Side-chain replacements in a minibinder against the Replication-relaxation protein

The target was the Replication-relaxation protein of an Acidobacteriota bacterium, or possibly one domain of it.

Target sequence: MNRRSQISSLPIHTHYFIGAWIFVSIRFSKRLLLLDERSDDFLKTLVYLGGYCTIEQAQKLGLANSATRVVARLEALKQSGFLKQIAHYPVVYQVTGSATRLVGSDLMARRQRTPLTIRCRLLGVNFYLEAKAWPADFILDHAKKTALLNGVGCPTEALPHIGGQPYLWQEFVLRRDDGTICVAAVDRVHDTAKYQTRTLAQRYSCVLEQLPSQFRLIVAVASNRRVELYRKWAAEPIARPFTHETLQPYRVKALLPQVQISHEEKMG

Starting binder sequence: MEVTIPAEQVSNETLRKTIFAFAQAIGITGVNVKVTDEMIVIILSEDDDLTFETFQERVEIEQNEDGSVTIRELN

Predicted structure:
């Protein structure tokens, strides 16, 4: 009975520093970790959504059935090195590099993003949670998003890039049951709605031309003011070939918290 | 039951495949395996239940001095 398993290191050849016992691996060494499937699925989904969540979002993403169990799970994932807490009011967690490597994702999680970018990522999570009930498949895998868009006429060069790689962490791809392809971009409130409308219309115009009845653009927004602005600009020539029917704002119903970053985390 | 991966064949992918196949062979069918440079992660289909089906109680994974990796069933 006393052989209850625990998370432990594999037998490896390691060297230890004297004093504070810093575990420095200078050879290939690996730890053995146990995760339940729910936590693994949560980490994968969270990485695909951009790597940030609140406690409420973690619960809605299915990490656990109660708020108490969600908090316990988030702390366990933090202690295992897959999450870090980056805000305290409200509590916000960020994935670590270990989590992105576990998922096999190239999401850059080593540095904490600005408060504005974090807020956009949290809006994206809320949009996902509302839109996953639609009769549609959410395509979250970054490589699969790129492949689908390439297959319907959007060249890789037209997609957003960071560091020479496609960067679609704030653009979602959905395939509706009726065959319609939707791209949903998360509103960047620091950019004008005019600029974003023009940018999105130019980026995805070739897809609309190839699939005129089966492609739609959505902009996920957090305020009625931004809804009004996107409706205005979708009716203007800068949106062509899109129209008010093929480019539409979606007002995310869930409230979006203001994120206040602690002084120490701001420096990362 | 015991399987050894020769040192020249050890990689993240061979570790993943071999540990997964080993688990299947000894009747632990509710697991998946992920391997990164720093971790071997065993993903259990059941939550942390107090039942007897913990991977660590039934399986030992050891990297030998020559770099080979041995996976063995604990009785």
């Amino acid at each position: 009975m006393n052989r209850r398993s625990q998370i432990s290191s594999l037998p490896i050849h390691t060297h230890y520093f004297i004093g504070a016992w810093i575990f420095v691996s200078i050879r290939f060494s690996k730890r053995l970790l146990l995760l339940d499937e729910r936590s693994d699925d949560f980490l994968k989904t969270l990485v695909y959504l951009g790597g940030y969540c609140t406690i409420e979002q973690a619960q809605k993403l299915g990490l656990a059935n109660s708020a108490t169990r969600v908090v316990a799970r988030l702390e366990a994932l933090k202690q295992s090195g897959f999450l870090k807490q980056i805000a305290h009011y409200p509590v916000v967690y960020q994935v670590t590099g270990s989590a992105t490597r576990l998922v096999g994702s190239d999401l850059m999680a080593r540095r904490q993003r600005t408060p504005l970018t974090i807020r956009c990522r949290l809006l994206g999570v809320n949009f996902y949670l509302e839109a996953k009930a639609w009769p549609a498949d959410f395509i979250l895998d970054h490589a699969k998003k790129t492949a689908l868009l390439n297959g319907v006429g959007c060249p890789t060069e037209a997609l957003p890039h960071i560091g020479g790689q496609p960067y679609l962490w704030q653009e979602f791809v959905l395939r509706r049951d009726d065959g319609t392809i939707c791209v949903a971009a998360v509103d960047r409130v620091h950019d004008t709605a005019k600029y974003q409308t023009r940018t999105l219309a130019q980026r995805y115009s070739c897809v609309l031309e190839q699939l005129p009845s089966q492609f739609r653009l959505i902009v996920a927004v957090a305020s009625n003011r931004r809804v009004e602005l996107y409706r205005k600009w979708a009716a203007e020539p800068i949106a062509r070939p899109f129209t008010h029917e093929t480019l539409q704002p979606y007002r995310v119903k869930a409230l979006l918290p203001q994120v206040q970053i602690s002084h120490e985390e701001k420096m990362g | 039951m015991e399987v050894t991966i020769p040192a020249e064949q050890v990689s993240n992918e061979t570790l993943r495949k071999t540990i997964f196949a080993f688990a299947q062979a000894i009747g632990i069918t509710g697991v998946n395996v992920k391997v990164t440079d720093e971790m071997i992660v065993i993903i259990l289909s059941e939550d942390d239940d107090l039942t007897f089906e913990t991977f660590q109680e039934r399986v030992e994974i050891e990297q030998n001095e020559d770099g080979s990796v041995t996976i063995r069933e604990l009785n």

All structures and effects on binding described here were computed by a structure prediction model, and none was measured in the laboratory.

The first candidate carried Ile61Tyr in the binder's fourth strand, where isoleucine had no steady contact with the target. Predicted binding was essentially unchanged, and the starting sequence remained the working design. The tyrosine reached target Leu32 in a shifted pose, but this contact brought no evident advantage.

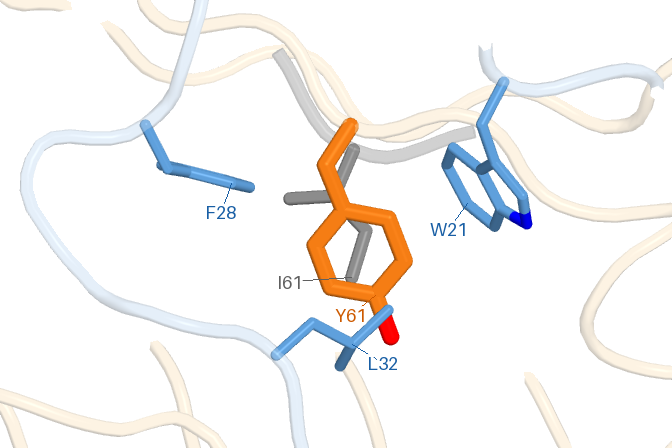
Ile61Tyr near target Trp21, Phe28 and Leu32, with the old binder laid onto the new pose, the old side chain gray, the new one orange and target residues blue. The close-ups each come from a single predicted structure, whose polar contacts are dashed; a bond that most other predictions lack is treated as absent in the text.

The next candidate combined Met39Asp and Ile42Thr in the third strand with Glu62Asp in the fourth. Met39 had rested against target Leu33, Phe82 and Ser98, while Glu62 had no regular partner. Ile42 had touched target Leu32 and Leu34 and formed backbone hydrogen bonds with Leu33 and Leu35. A large predicted loss ruled the candidate out. In the altered pose, Asp39 formed salt bridges with target Lys30 and Arg101, and Asp62 with Arg31, but Thr42 lost the backbone pairing and lay against target Asp40. The new charge pairs apparently could not make up for hydrophobic packing and strand pairing.

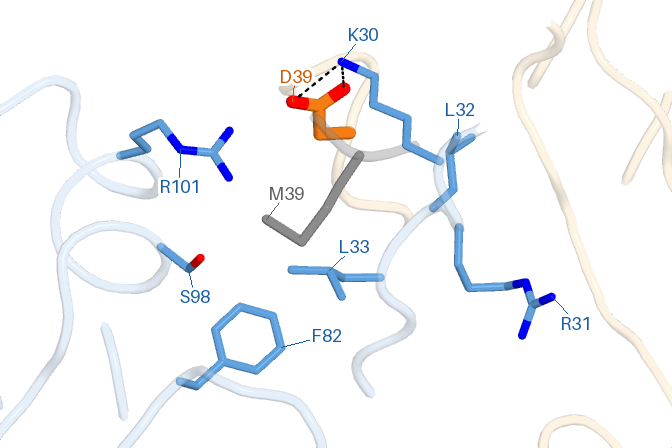
Met39Asp among target Lys30, Leu33, Phe82, Ser98 and Arg101.

Val35Trp, in the second strand, was tested with Leu44Val, in the third. Val35 had touched target Lys30, and the backbone of Leu44 had bonded to target Leu35 and Glu37. This candidate was predicted to bind far more weakly and was dropped. It could not be placed reliably on the target. The bulky tryptophan may have crowded the interface, although its effect was not separated from that of Leu44Val.

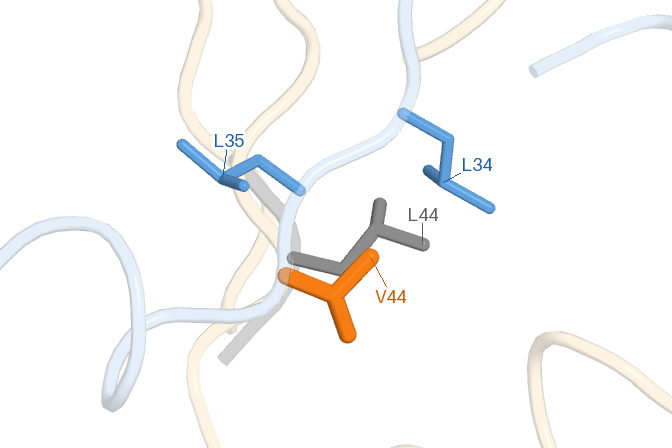
Leu44Val beside target Leu34 and Leu35.

The same positions changed again in Val35Asp and Leu44Tyr, joined by Val41Met at a third-strand residue that had nestled against target Leu33, Leu35 and Leu102. The predicted loss was large, and the working design stood. No dependable pose emerged. Both a charge at position 35 and a longer side chain among the target leucines were plausible causes.

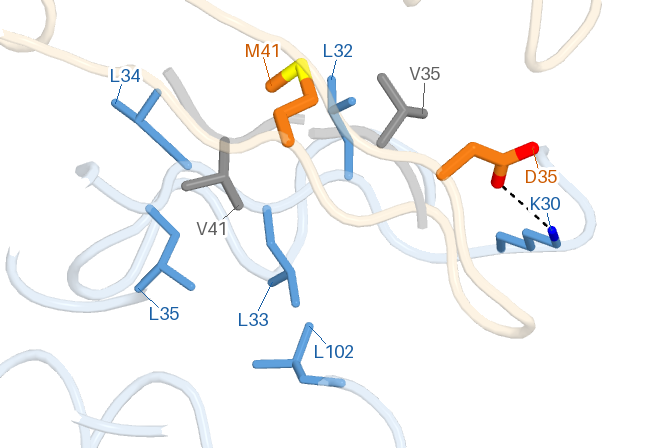
Val41Met and Val35Asp with target Lys30, Leu33, Leu35 and Leu102.

Phe52Leu in the second helix and Glu62Ser in the fourth strand replaced residues that had no lasting target contact. The pair gave a predicted gain and entered the working design. Leu52 settled against target Leu32 and Leu34, and binder Leu44 also reached Leu34, whereas Ser62 only grazed target Phe28. The smaller leucine probably fitted this hydrophobic surface better than the ring had, though neither replacement was tested alone.

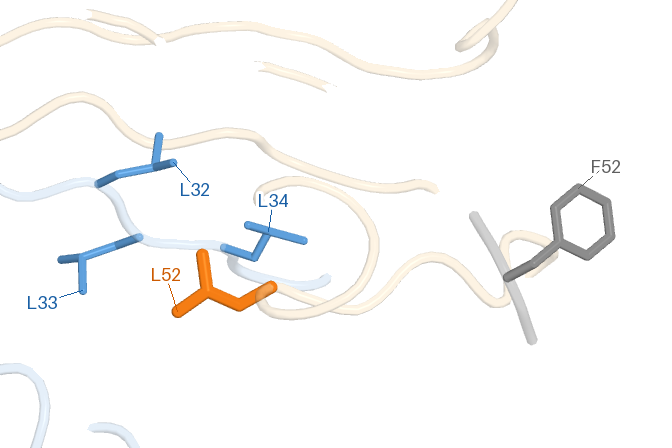
Phe52Leu beside target Leu32, Leu33 and Leu34, with the old binder superimposed on the new pose.

Another candidate joined the loop replacements Glu46Arg and Glu65Met to Ile61Lys. Glu46 had formed a salt bridge with target Arg38 while lying near the like-charged Asp36. In the working design, Ile61 touched target Phe28 and Glu65 touched target Ile26. Binding was predicted to be weaker, so none was kept. The pose moved, and none of the new side chains held a steady contact. Losing the salt bridge, the nonpolar packing or both could have accounted for the result.

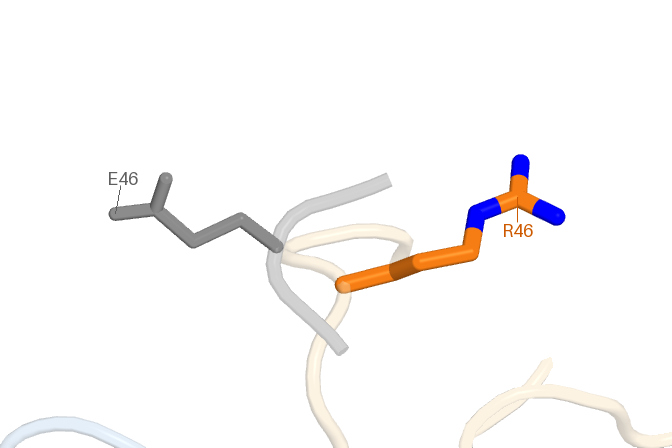
Glu46Arg with the old binder laid onto the new pose and no target residue close enough to draw.

Glu38Asp and Glu46Asp shortened loop side chains, and the accompanying Phe55Tyr added a hydroxyl in the second helix. Glu38 had bonded to the backbone of target Arg31, hydrogen-bonded to Ser98 and formed a salt bridge with Arg101. Glu46 had paired with target Arg38, and Phe55 had touched target Leu32. The candidate was predicted to bind more tightly and became the working design. Both aspartates kept their salt bridges, the bond to Ser98 disappeared, and Tyr55 lay against target Trp21. These contacts did not clearly explain the gain.

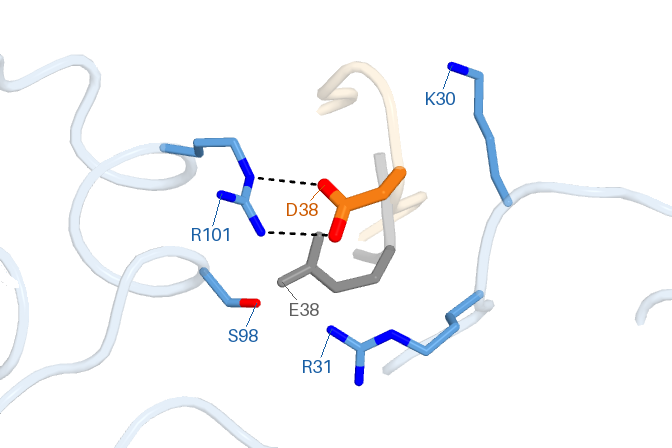
Glu38Asp with target Lys30, Arg31, Ser98 and Arg101.

Asn12Asp, Ile42Glu and Gln63His were then made together. Asn12, in the first helix, had hydrogen-bonded to target Lys30, and Gln63, in the fourth strand, had touched target Phe28. Ile42 had paired with the target strand and leaned on its Leu34. A large predicted loss followed, and the set was discarded. There was no trustworthy pose to inspect, but a carboxylate at position 42, facing a leucine surface, seemed the likeliest liability.

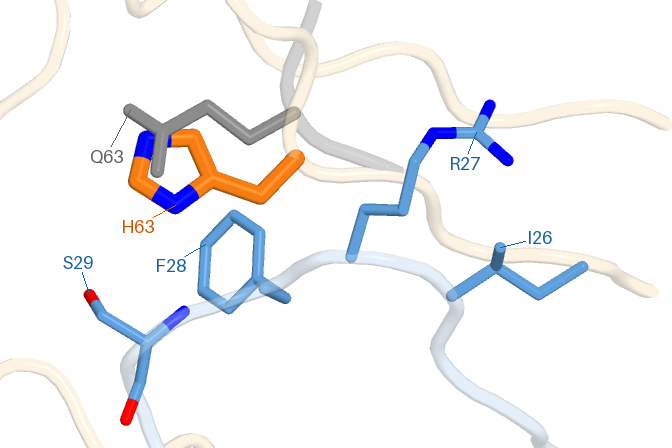
Gln63His near target Ile26, Arg27, Phe28 and Ser29, with the variant laid onto the earlier pose.

Asp46Glu restored the longer side chain at the loop position that paired with target Arg38 near Asp36. The prediction hardly moved, and Asp46 stayed. In a shifted pose the glutamate merely brushed target Asp36. This suggested that shortening residue 46 had not been the main source of the earlier gain.

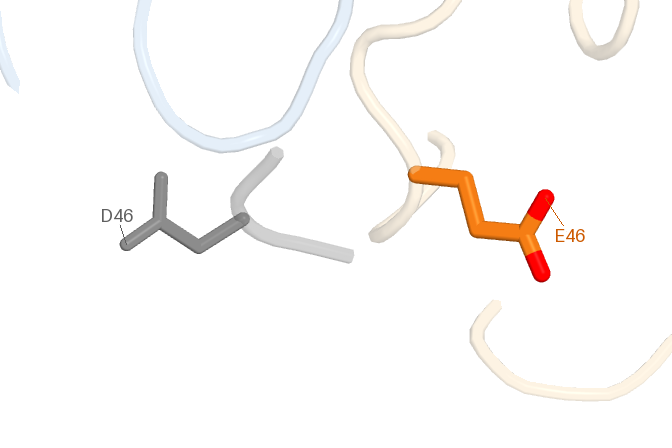
Asp46Glu with the old binder superimposed on the new pose and no target residue within drawing distance.

Asp47Glu lengthened the neighbouring loop residue, which had made no consistent contact. It was neutral for predicted binding and was not adopted. As the pose shifted, Glu47 formed a salt bridge with target Arg38 and binder Asp46 lost its own, so one acid seemed simply to stand in for the other.

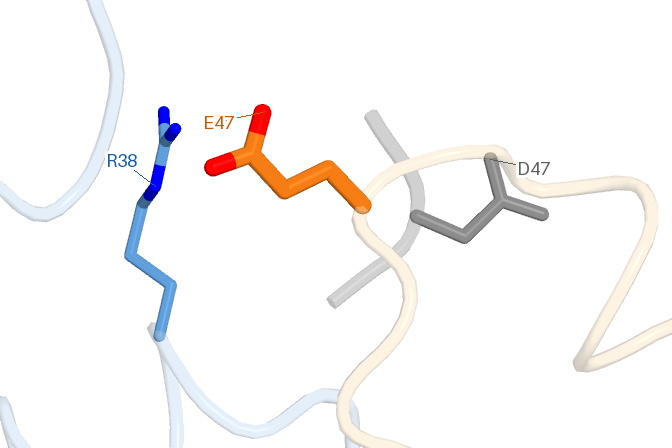
Asp47Glu beside target Arg38.

Gln56Glu in the second helix was combined with Val59Ile and Gln63Ile in the fourth strand. Gln56 had touched target Trp21 and Gln63 target Phe28, while Val59 had no stable partner. The candidate was predicted to bind much more weakly and was set aside. Glu56 now met target Leu34, Ile59 stayed out of contact, and Ile63 only skimmed target Phe28 and Lys30. Binder Ile40 and Val69 also lost hold of Phe28 in the changed pose, so looser packing around that ring may have contributed.

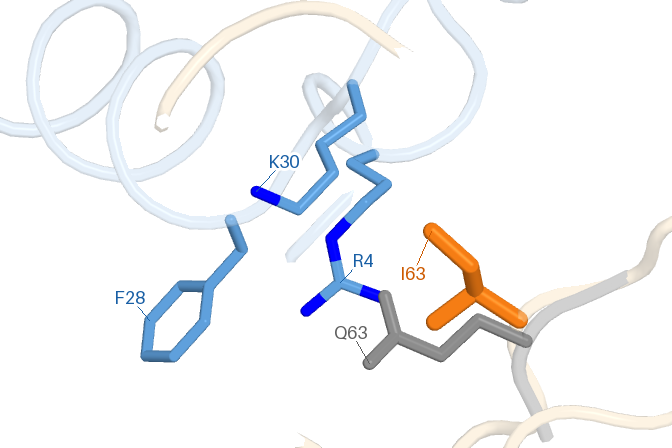
Gln63Ile with target Arg4, Phe28 and Lys30, the old binder being laid onto the new pose.

Ile40Glu was paired with Gln56Tyr, at the helix position that touched target Trp21. Ile40, in the third strand, had packed against target Phe28, Lys30 and Leu32 while its backbone bonded to Arg31 and Leu33. The result was a large predicted loss, and neither was retained. The binder found no reliable placement, plausibly because a charge had entered a largely nonpolar site.

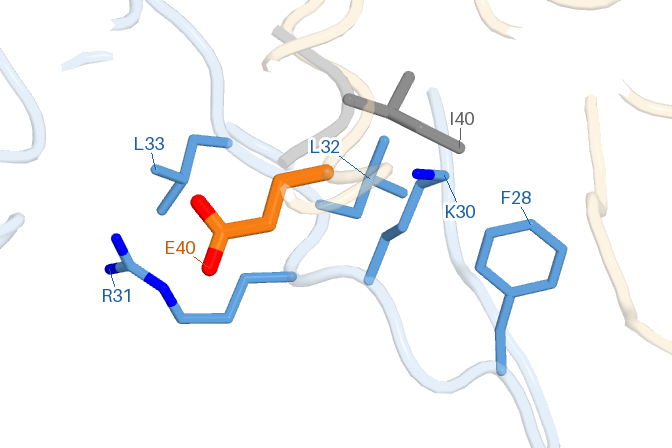
Ile40Glu near target Phe28, Lys30 and Leu32, with the variant superimposed on the earlier pose.

Lys34Phe and Met39Gln altered the second and third strands. Lys34 had formed a salt bridge with target Asp40 and touched Leu102, and Met39 had lain among target Arg31, Leu33, Phe82 and Ser98. Predicted binding fell sharply, leaving the working design as it was. Phe34 rested on target Arg101 and Leu102 without the salt bridge. Gln39 still touched target Leu33 and hydrogen-bonded to Arg101 and the Ser98 backbone, but no longer reached Phe82. As with Asp39, polar contacts seemed a poor exchange for methionine packing, although the lost salt bridge could also have mattered.

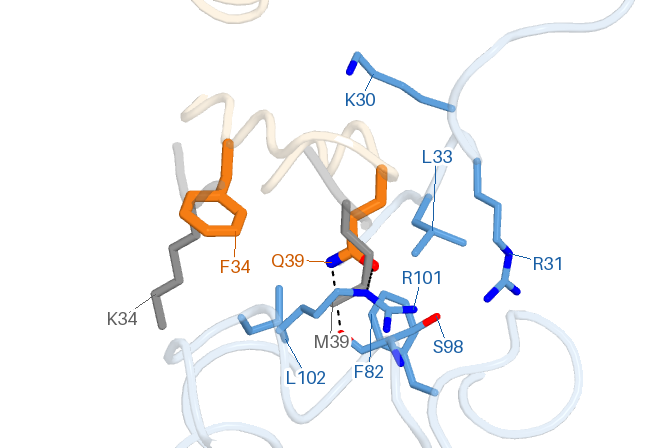
Met39Gln and Lys34Phe with target Leu33, Phe82, Ser98, Arg101 and Leu102.

Leu44Lys changed a third-strand residue that touched target Leu34 and made backbone bonds to Leu35 and Glu37. It produced a predicted gain and was carried into the working design. Lys44 preserved those contacts and added target Asp36. With a shift in pose, binder Ile42 reached target Leu32, Ile43 reached target Leu35, and Asp46 bonded to the backbone of target Glu37. Lysine probably suited this boundary because its hydrocarbon stem could cover leucine while its charge approached an acidic patch, though no salt bridge was seen.

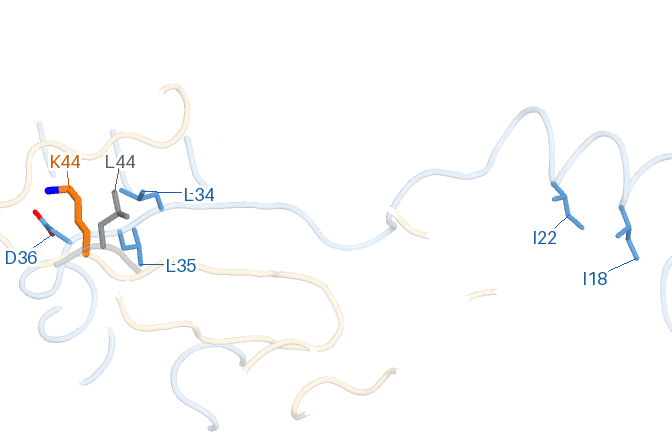
Leu44Lys with target Ile18, Ile22, Leu34, Leu35 and Asp36.

Leu52Tyr placed a ring in the second helix where leucine had touched target Leu32, Leu33 and Leu34. The candidate was predicted to bind more weakly, and Leu52 was kept. Tyr52 made no steady contact, and the pose shifted, separating binder Ile42 and Tyr55 from target Leu32. Since the original phenylalanine had also failed to engage, the site appeared to accommodate leucine better than an aromatic ring.

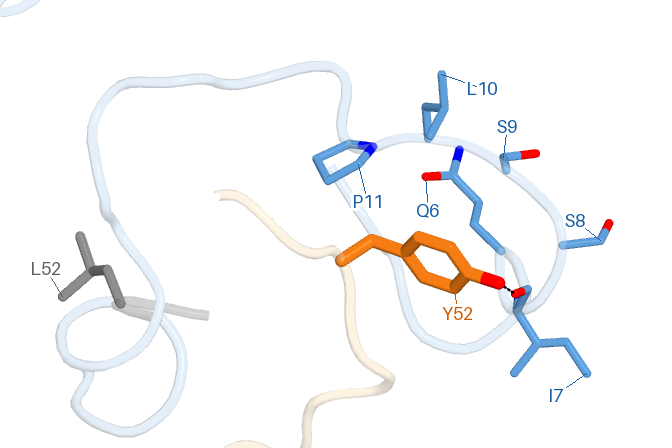
Leu52Tyr near target residues Gln6 to Pro11, with the old binder laid onto the new pose.

Leu15Ile moved the branch point of a first-helix side chain that lay against target Phe28 and Lys30. No appreciable change in binding was predicted, and leucine remained. Isoleucine touched the same residues only lightly, implying some tolerance for looser packing here.

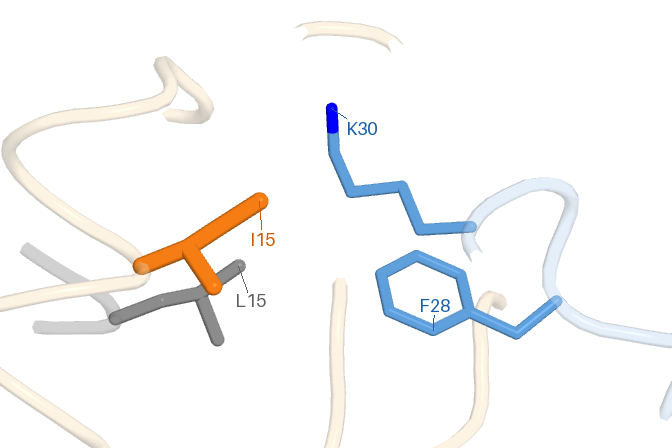
Leu15Ile beside target Phe28 and Lys30.

Ile40Asn put a neutral, polar side chain at the third-strand position that contacted target Phe28, Lys30 and Leu32. On its own it caused a large predicted loss and was rejected. No credible pose was obtained. Together with the candidate containing Glu40, this suggested that the site needed hydrophobic packing and that avoiding a charge was not enough.

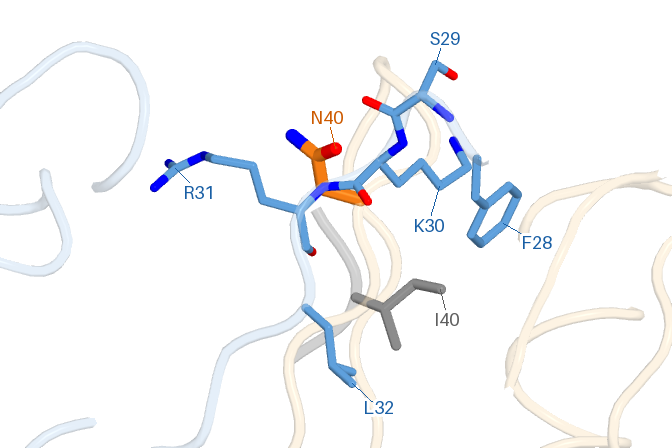
Ile40Asn near target Phe28, Lys30 and Leu32, with the variant laid onto the earlier pose.

The best design of the series carried Glu38Asp, Leu44Lys, Glu46Asp, Phe52Leu, Phe55Tyr and Glu62Ser. Its interface was modelled with confidence, and it was predicted to bind far more tightly than the starting design.

Final binder sequence: MEVTIPAEQVSNETLRKTIFAFAQAIGITGVNVKVTDDMIVIIKSDDDDLTLETYQERVEISQNEDGSVTIRELN

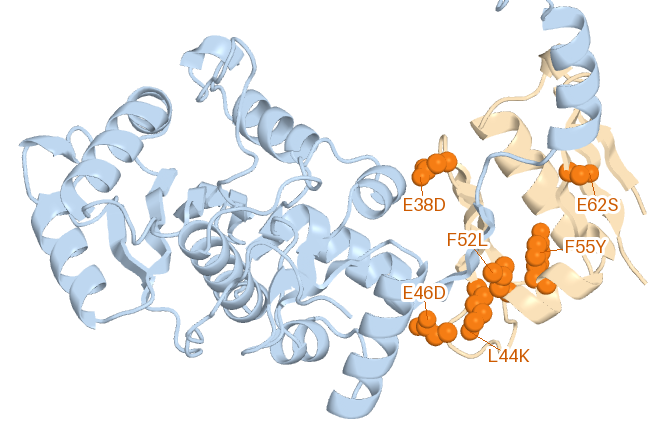
The final complex, with the target pale blue, the binder pale orange and side chains that differ from the start shown as orange spheres.

Overall, the predictions favored a binder whose third strand paired, through the backbones of residues 40, 42 and 44, with the target segment from Arg31 to Glu37. Hydrophobic side chains lined both faces of this pairing, with binder Met39 and Val41 toward target Leu33 and Leu102, and Ile40 and Ile42 toward target Phe28, Leu32 and Leu34. Single replacements supported isoleucine at position 40, lysine at 44 and leucine at 52, whereas the case for Met39, Val41 and Ile42 rested on combined replacements.

Around this core, the favored design kept binder Lys34 opposite target Asp40, Asp38 opposite target Arg101, an acidic loop residue near target Arg38, and Ile61 and Gln63 against target Phe28. The predictions argued against an aromatic ring at position 52 and, most strongly, against designs with polar or acidic side chains at 39, 40 or 42, even when these formed new hydrogen bonds or salt bridges.